# Editing a nanobody against a bacterial glycosyltransferase

The target is a bacterial glycosyltransferase family 2 protein.

Target sequence: MEKLLIFIPAYNCEKQVPRVLSQLLDPHVLPWVGECIVVNNRSTDGTEAAVQDWMARHPAAPVRLLRNDENYGLGGSHKVAFGYAAAHGYQHLVVLHGDDQGAVADLLPILNDGTYKNYDCCLGSRFMKGSRIKGYSALRVVGNYGFNALFSLVAGKRITDLGSGLNLYAVEPLKTEYYKKFNDTLYFNDCMILALCQLKQRVLFFPISWREEDQVSNNKLTSFGISLLKLCGRYLAGKQKFVTREWREKPIENYTSSVIASNL

Starting nanobody, numbered sequentially along the chain: QWQLVESGGGLVQAGGSLRLSCTASGFDFGLYAMGWYRQTAGNEREWVAFILLGGSLYYADSVKGRFTISRDNAKNTVYLQMNSLKPEDTAVYYCAARGFIRGRRESYWGQGTPVTVSS

Co-folded model of the target and the binder:
């Protein structure tokens, strides 16, 4: 059985992150866990203390707590974890967001039957047959289907989700660092999906359970949609340059973190 | 059909400098990590330097501080600046492109350019 790296990006998720960590204790999940890194992206609440307390109460859990040297955004935390996975010899990395919206056990079907080994990336999808979404309005669901269709047309591949919080990546393709110049914000996952298509990687979408605690305001939905349209336009204007172009507002040479606590 | 063409090799005295170039065609250069290997007669190729898509640079210990790799994506060209050359640097230098495309590791090799460093 392969030992996976589990990456939990954590930012201001004090109440949620202990529940996410406890998902790893499921006896069907735990055998797959080689190591879990919680990457604290400079939280301003009690997130770091909550992780340390959970780790003290579960000393046998293979968890390590990292703190980013700066607030690198969600995308920057991914880059920390991608580098970590490569440096520590892992073959696969799982992204499991610290906000407790996704369930890591949704990966078990494709882990247990070995399907994940046939792909370079397995992306959790909120918007396909078998997916279960709680807390989304009908308008938000329809809008997501619309943008999925738009991105599918732009990329020339079927895309059913533009960036959920549960994904599995093969580490070998990440060693090229094709992701290094992508936006460090929430739009990092959208950049990743377009890059996977440009690089013609083998991508599987698998159904997940997803819950939203609060409905996003219409102003935020409109702003998000405009940003996605801009990303599509820039991609179409320079497809061959997408992975080599600088997308970051402030380029960062090294995404660095420190080990704060370790049960390993 | 793909092609990697090296140039800039030749004979140089110890302590001297050479600049190798490798121009690529027939594939999407911007999607590949680029690097240099070298090989002496009767030995296996050894890696020398690599530049990744994100700009990270890697050097073999034997050339650190003396060799510099760079790339120009607009010209589909990778360079190796070799300074403070030693007779031990004598080898055939090969340009290499490495990528992960369509779920597979892809590698392309140039034909090589000989470098001789006389003492």
């Amino acid at each position: 059985m392969e030992k996976l790296l589990i990456f939990i990006p954590a930012y201001n998720c004090e109440k949620q992150v202990p529940r996410v960590l406890s998902q790893l204790l499921d006896p069907h999940v735990l055998p797959w866990v080689g190591e879990c890194i919680v990457v604290n992206n400079r939280s301003t609440d009690g997130t770091e203390a909550a992780v340390q307390d959970w780790m003290a109460r579960h000393p046998a859990a293979p968890v390590r707590l990292l703190r980013n040297d700066e607030n690198y955004g969600l995308g920057g935390s991914h880059k920390v974890a991608f580098g970590y996975a490569a440096a520590h010899g892992y073959q696969h990395l799982v992204v499991l967001h610290g906000d407790d919206q996704g369930a890591v056990a949704d990966l078990l079907p494709i882990l247990n039957d070995g399907t994940y080994k046939n792909y370079d990336c397995c992306l959790g999808s909120r918007f396909m047959k078998g997916s279960r979404i709680k807390g989304y309005s009908a308008l938000r669901v329809v809008g997501n289907y619309g943008f999925n269709a738009l991105f599918s047309l732009v990329a020339g591949k079927r895309i059913t989700d533009l960036g959920s919080g549960l994904n599995l990546y093969a580490v070998e393709p990440l060693k090229t660092e094709y992701y290094k110049k992508f936006n460090d914000t929430l739009y990092f996952n959208d950049c990743m999906i377009l890059a996977l298509c440009q690089l013609k990687q083998r991508v599987l979408f698998f159904p997940i359970s997803w819950r939203e605690e609060d409905q996003v305001s219409n102003n935020k939905l409109t702003s998000f949609g405009i940003s996605l349209l801009k990303l599509c336009g820039r991609y179409l204007a320079g497809k061959q340059k997408f992975v080599t172009r600088e997308w970051r507002e402030k380029p960062i040479e090294n995404y660095t973190s420190s080990v704060i606590a370790s049960n390993l | 059909q793909w092609q990697l063409v090296e140039s800039g090799g030749g004979l140089v005295q110890a302590g001297g400098s050479l600049r190798l170039s490798c121009t690529a065609s027939g594939f999407d250069f911007g999607l590949y990590a680029m690097g240099w290997y070298r090989q002496t007669a009767g030995n296996e190729r050894e890696w020398v330097a690599f530049i990744l898509l994100g700009g990270s640079l890697y050097y073999a210990d034997s050339v650190k501080g003396r060799f510099t790799i760079s790339r120009d994506n607009a010209k589909n060209t990778v360079y190796l600046q070799m300074n403070s050359l030693k007779p031990e640097d004598t080898a055939v230098y090969y340009c290499a492109a490495r990528g992960f495309i369509r779920g597979r590791r892809e590698s392309y090799w140039g034909q090589g350019t000989p470098v001789t460093v006389s003492s």

All structures and outcomes here are computed predictions, so real binding may differ.

1. Would D28T disrupt binding to the target? No, predicted binding looks undisturbed. The nanobody's Asp28, in CDR1, only grazes target Gln198 and Gln240, and threonine makes no lasting contact, so little seems to depend on that touch. The starting design remains the incumbent.

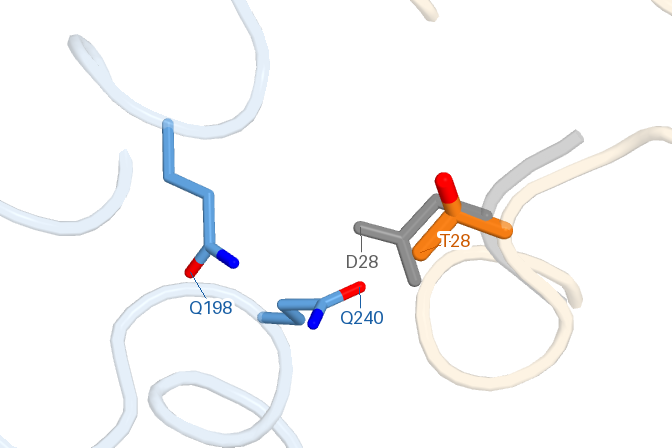
D28T near Gln198 and Gln240, with the old side chain gray, the new one orange and target residues blue. The close-ups each come from a single predicted structure, whose polar contacts are dashed; the discussion ignores those that don't recur across predictions.

2. Are L52W and G103Y together affinity-enhancing, affinity-reducing or neutral? Strongly affinity-reducing, by prediction. Leu52 in CDR2 rests against target Thr176 and Glu177, while Gly103 in CDR3 skims target Asp120, Lys200 and Arg202. The mutant cannot be placed reliably on the target and is dropped. Either large ring might crowd the interface.

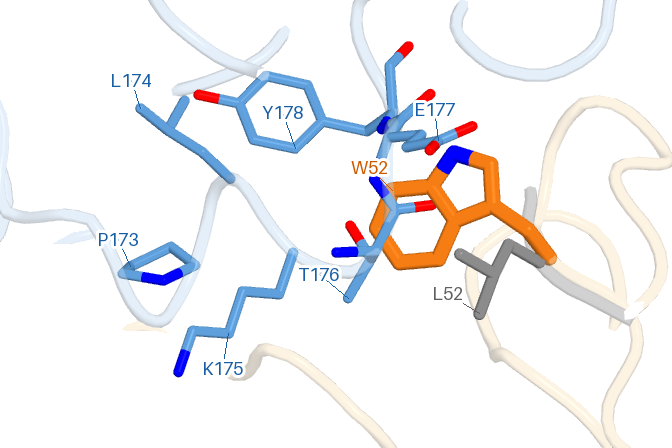
L52W overlaid on the incumbent's pose, beside target residues Pro173 to Tyr178.

3. What does L31I do to affinity? It leaves predicted affinity about the same. Both isomers at this CDR1 position lie against target Gln198 and Leu199. Elsewhere, the nanobody's Ile101 gains packing against target Lys200, while its Leu53 loses packing against target Thr176. The trade appears even, and the incumbent stays.

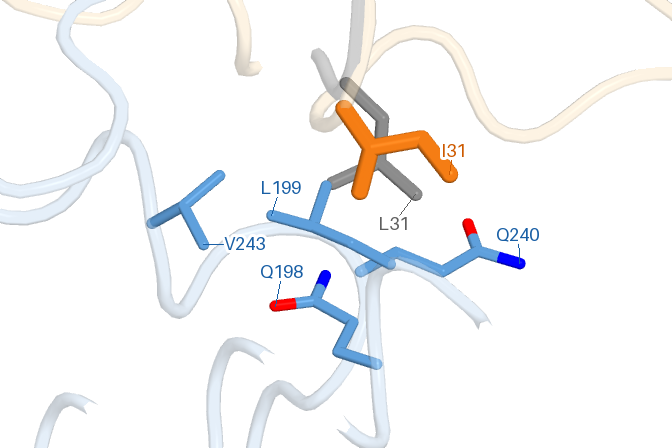
L31I with target Gln198, Leu199, Gln240 and Val243.

4. After G54N and G99N, does the nanobody bind more or less avidly? Far less avidly, the model suggests. Gly54 in CDR2 brushes target Thr176, Glu177, Lys180 and Lys181, and Gly99 in CDR3 has no consistent contact. The mutant finds no convincing pose and is set aside. Glycine permits unusual backbone angles, which either loop may need.

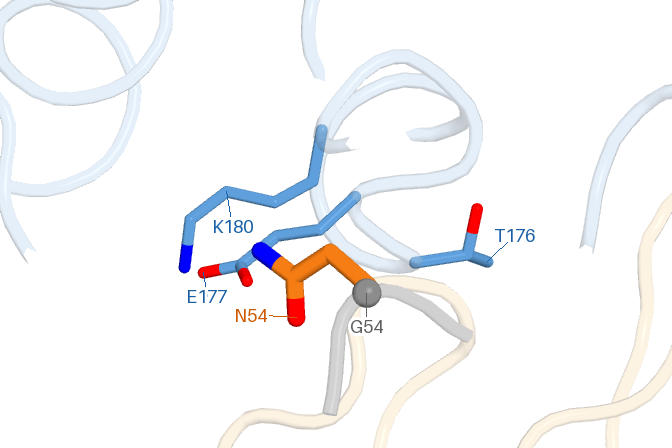
G54N overlaid on the incumbent's pose, near target Thr176, Glu177 and Lys180.

5. Would D28Y with G103E disrupt binding? Yes, binding is predicted to weaken. Both original residues touch the target only lightly, and the mutant's placement is uncertain, so contacts do not settle the cause. Glutamate at 103 might repel target Asp120 or strain CDR3, but the tyrosine could also contribute. Neither edit is kept.

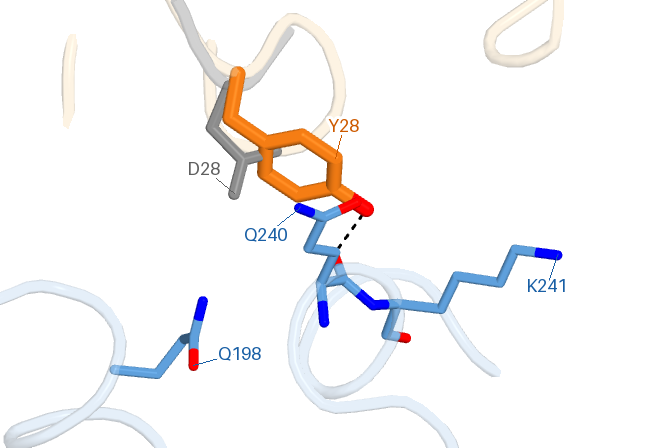
D28Y with target Gln198, Gln240 and Lys241.

6. Does G54N with R102Y count as enhancing, reducing or neutral? Reducing, with a large fall in expected affinity. In CDR3, Arg102 forms backbone-to-backbone hydrogen bonds with target Leu199 and Lys200. The mutant has no dependable pose and is discarded. G54N has now appeared in two poor pairs, which casts suspicion on it without isolating it.

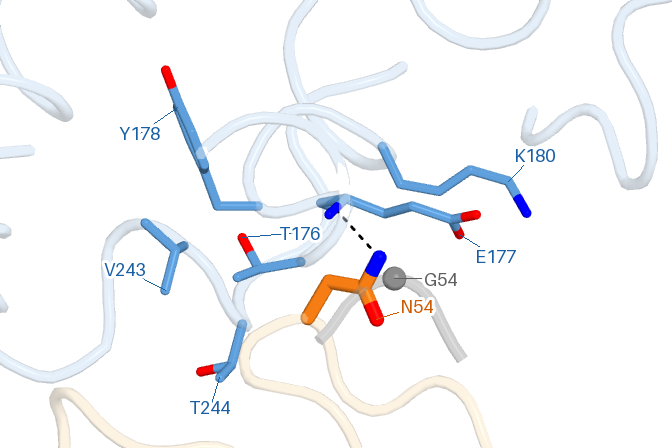
G54N with target residues including Thr176, Glu177, Tyr178 and Lys180.

7. What does F100L do to affinity? It lowers it in the model. Phe100 in CDR3 lays its ring against target Asp120, Glu172 and Pro173, and has a backbone hydrogen bond to target Gln201. With leucine, no clear binding mode emerges, suggesting that a smaller hydrophobic group cannot replace the flat ring. The incumbent stands.

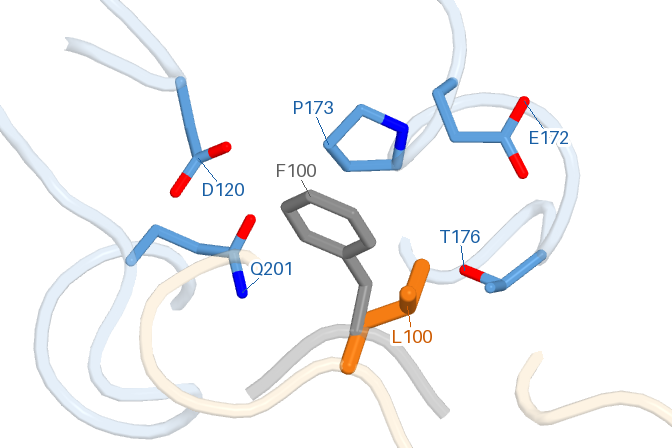
F100L with target Asp120, Glu172, Pro173, Thr176 and Gln201.

8. After R102V, is the target bound more or less avidly? Less avidly, according to the prediction. The nanobody's Arg102 lies along target Lys200, putting two positive charges close together. Valine removes that repulsion, yet leaves the pose unresolved and is rejected. Perhaps a branched, nonpolar side chain poorly suits this loop or its charged surroundings.

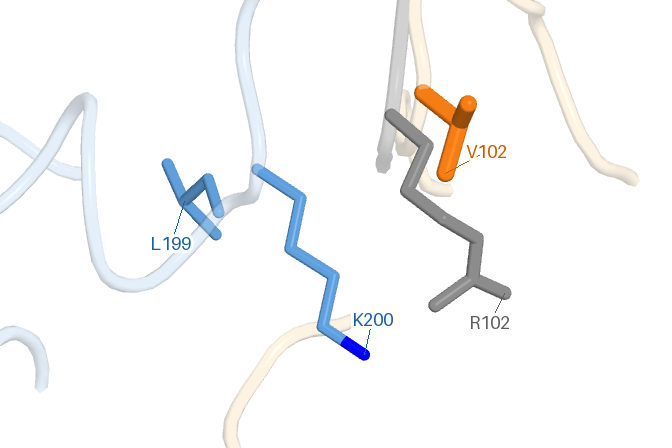
R102V beside target Leu199 and Lys200.

9. Would L53K disrupt binding? Yes, modelled binding is badly disrupted. Leu53 in CDR2 nestles against target Thr176 and Tyr178, and its backbone hydrogen-bonds to that of Thr176. The lysine mutant has no trustworthy pose, plausibly because a charge is costly to bury here. The edit is dropped.

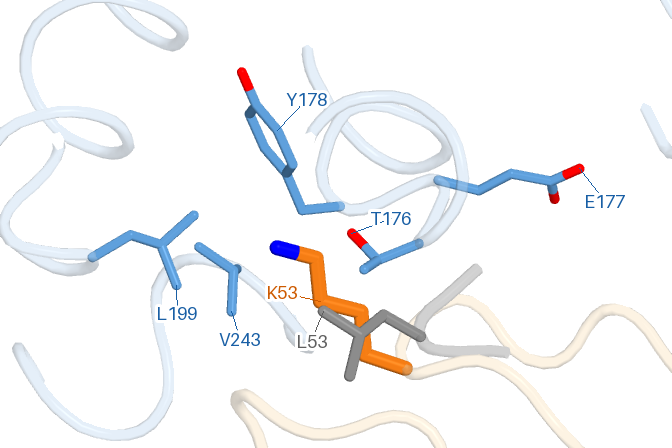
L53K overlaid on the incumbent's pose, near target Thr176, Tyr178, Leu199 and Val243.

10. Is F100Y affinity-enhancing, affinity-reducing or neutral? Affinity-enhancing, as computed. The ring still sits against target Asp120, Glu172 and Pro173. The backbone hydrogen bond to target Gln201 is no longer seen, but tyrosine hydrogen-bonds to target Asp120 and Arg202, and the nanobody's Arg105 gains packing against target Glu172. The added hydroxyl probably helps by reaching polar partners while preserving the ring's fit. This mutant becomes the incumbent.

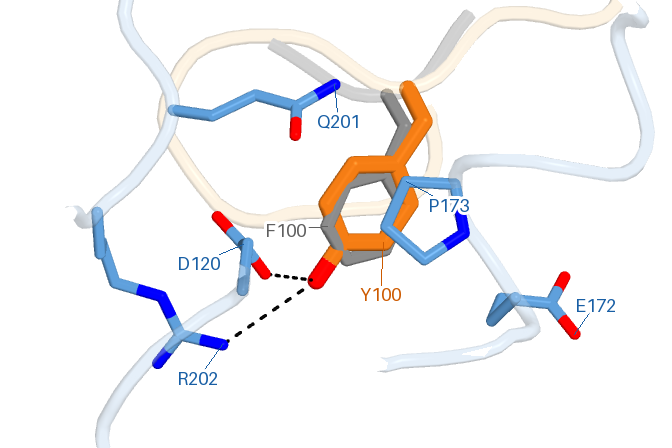
F100Y with target Asp120, Glu172, Pro173, Gln201 and Arg202.

11. What do L53I and R102D do to affinity? Together they raise predicted affinity. Ile53 keeps leucine's contacts and also reaches target Val243. Asp102 ends the like-charge pairing with target Lys200 and hydrogen-bonds, backbone to backbone, with both Leu199 and Lys200, where the incumbent's arginine holds only Leu199. The nanobody's Arg105 loses its recent packing. Better hydrophobic fit, better charge matching or both could explain the gain, and both edits join the incumbent.

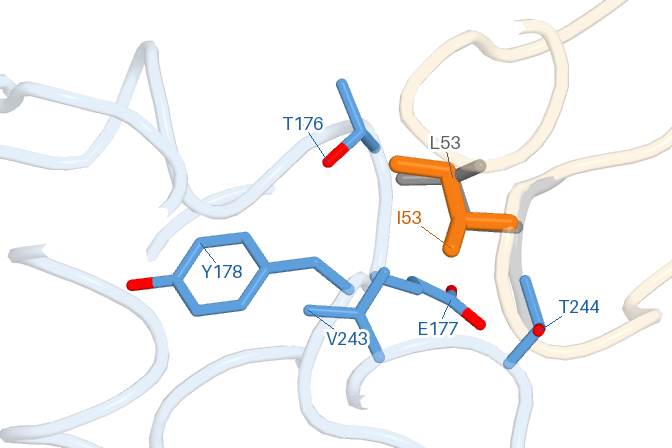
L53I with target Thr176, Glu177, Tyr178, Val243 and Thr244.

12. After S56V, does the nanobody bind more or less avidly? Much less avidly, the prediction says. Ser56 in CDR2 hydrogen-bonds to target Glu177 and Lys180, whereas valine merely leans on Glu177. Losing the hydroxyl probably leaves those charged groups with a greasy neighbour in place of a polar partner. Serine stays.

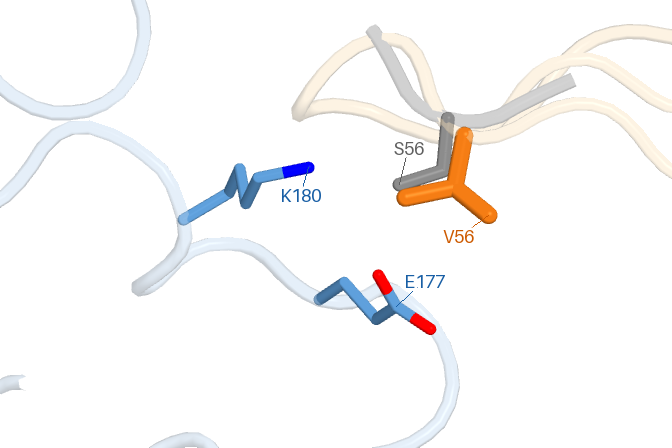
S56V beside target Glu177 and Lys180.

13. Would I53D with G54Y disrupt binding? Yes, and the expected loss is large. The nanobody's Ile53 fits against target Thr176, Tyr178 and Val243, with Gly54 just touching the surface next door. The mutant cannot be positioned with confidence and is discarded. A charge at 53 may be unwelcome, as with lysine, though bulk at 54 could matter as much.

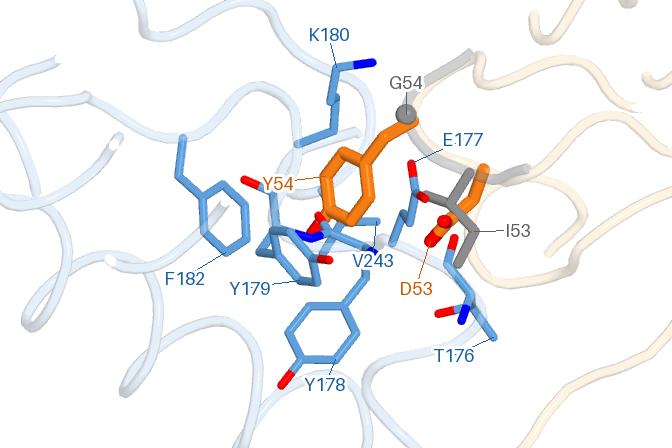
I53D and G54Y overlaid on the incumbent's pose, with target Thr176 to Lys180, Phe182 and Val243.

14. Is G54W with Y100N enhancing, reducing or neutral? Sharply reducing, in computed affinity. Asparagine lacks the ring and reach with which Tyr100 packs and hydrogen-bonds around target Asp120 and Arg202, while tryptophan replaces the smallest residue with the largest. No credible pose emerges, and either edit could be responsible. The incumbent is unchanged.

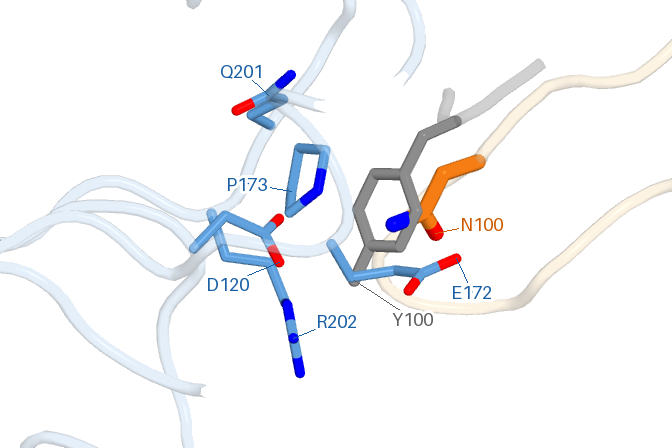
Y100N overlaid on the incumbent's pose, with target Asp120, Glu172, Pro173, Gln201 and Arg202.

15. What does L31F do to affinity? It is predicted to raise it. The incumbent's Leu31 contacts target Leu199 and Val243, and phenylalanine covers both while adding Gln198. Since the equally sized isoleucine made little difference in the starting design, the broader ring may be what helps. The edit is carried forward.

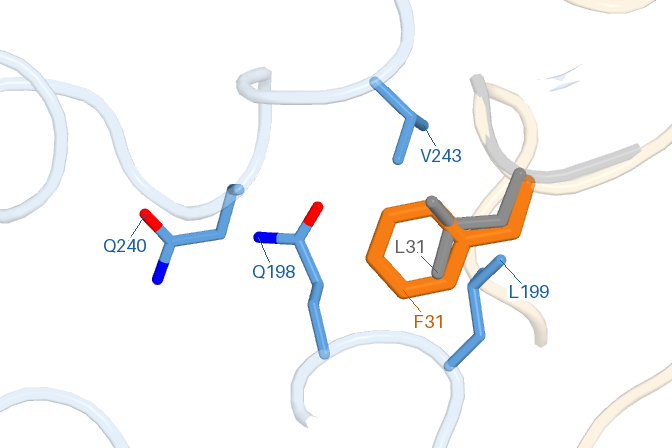
L31F with target Gln198, Leu199, Gln240 and Val243.

16. After G103I, is binding more or less avid? Far less avid, in the model. The light contact between Gly103 and target Asp120, Lys200 and Arg202 gives way to an undefined pose, and the edit is rejected. This time the glycine is replaced alone. Consistent with the tyrosine and glutamate pairs, CDR3 seems to need its small size or backbone freedom.

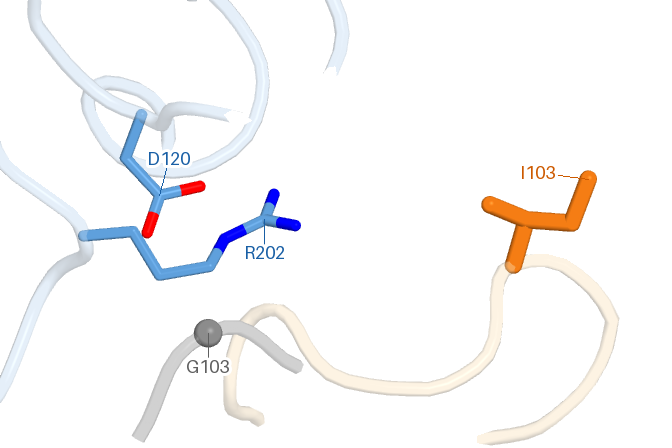
G103I overlaid on the incumbent's pose, near target Asp120 and Arg202.

The best design overall carries L31F, L53I, F100Y and R102D. It is predicted to bind far better than the starting nanobody, with moderate confidence in the modelled interface.

Final sequence: QWQLVESGGGLVQAGGSLRLSCTASGFDFGFYAMGWYRQTAGNEREWVAFILIGGSLYYADSVKGRFTISRDNAKNTVYLQMNSLKPEDTAVYYCAARGYIDGRRESYWGQGTPVTVSS

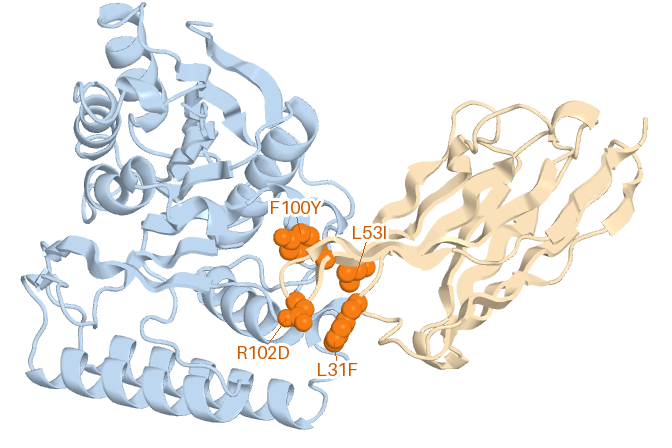
The whole final complex, with the target pale blue, the nanobody pale orange and the edited side chains as orange spheres.

So what does this target want from a binder? In CDR1 and CDR2, the predictions favor hydrophobic packing: an aromatic ring at 31 against target Gln198, Leu199 and Val243, and an aliphatic side chain at 53 against target Thr176, Tyr178 and Val243. Nearby, they favor a small hydroxyl side chain at 56 for target Glu177 and Lys180.

In CDR3, they favor tyrosine at 100, which combines ring packing with hydrogen bonds to target Asp120 and Arg202. Position 102 pairs its backbone with target Leu199 and Lys200, and aspartate looks suitable there, although its gain comes only alongside L53I. The nanobody's Leu52, Tyr58, Ile101 and Arg105 complete the modelled interface, with Tyr58 hydrogen-bonding to target Glu177 and Arg105 forming a salt bridge with target Glu172, but none is tested alone.

The predictions argue against a charge at 53, valine at 56 or 102, and losing the ring at 100. They also favor keeping glycine at 103 and, on the weaker evidence of paired edits, at 54, even though both make only slight contact with the target.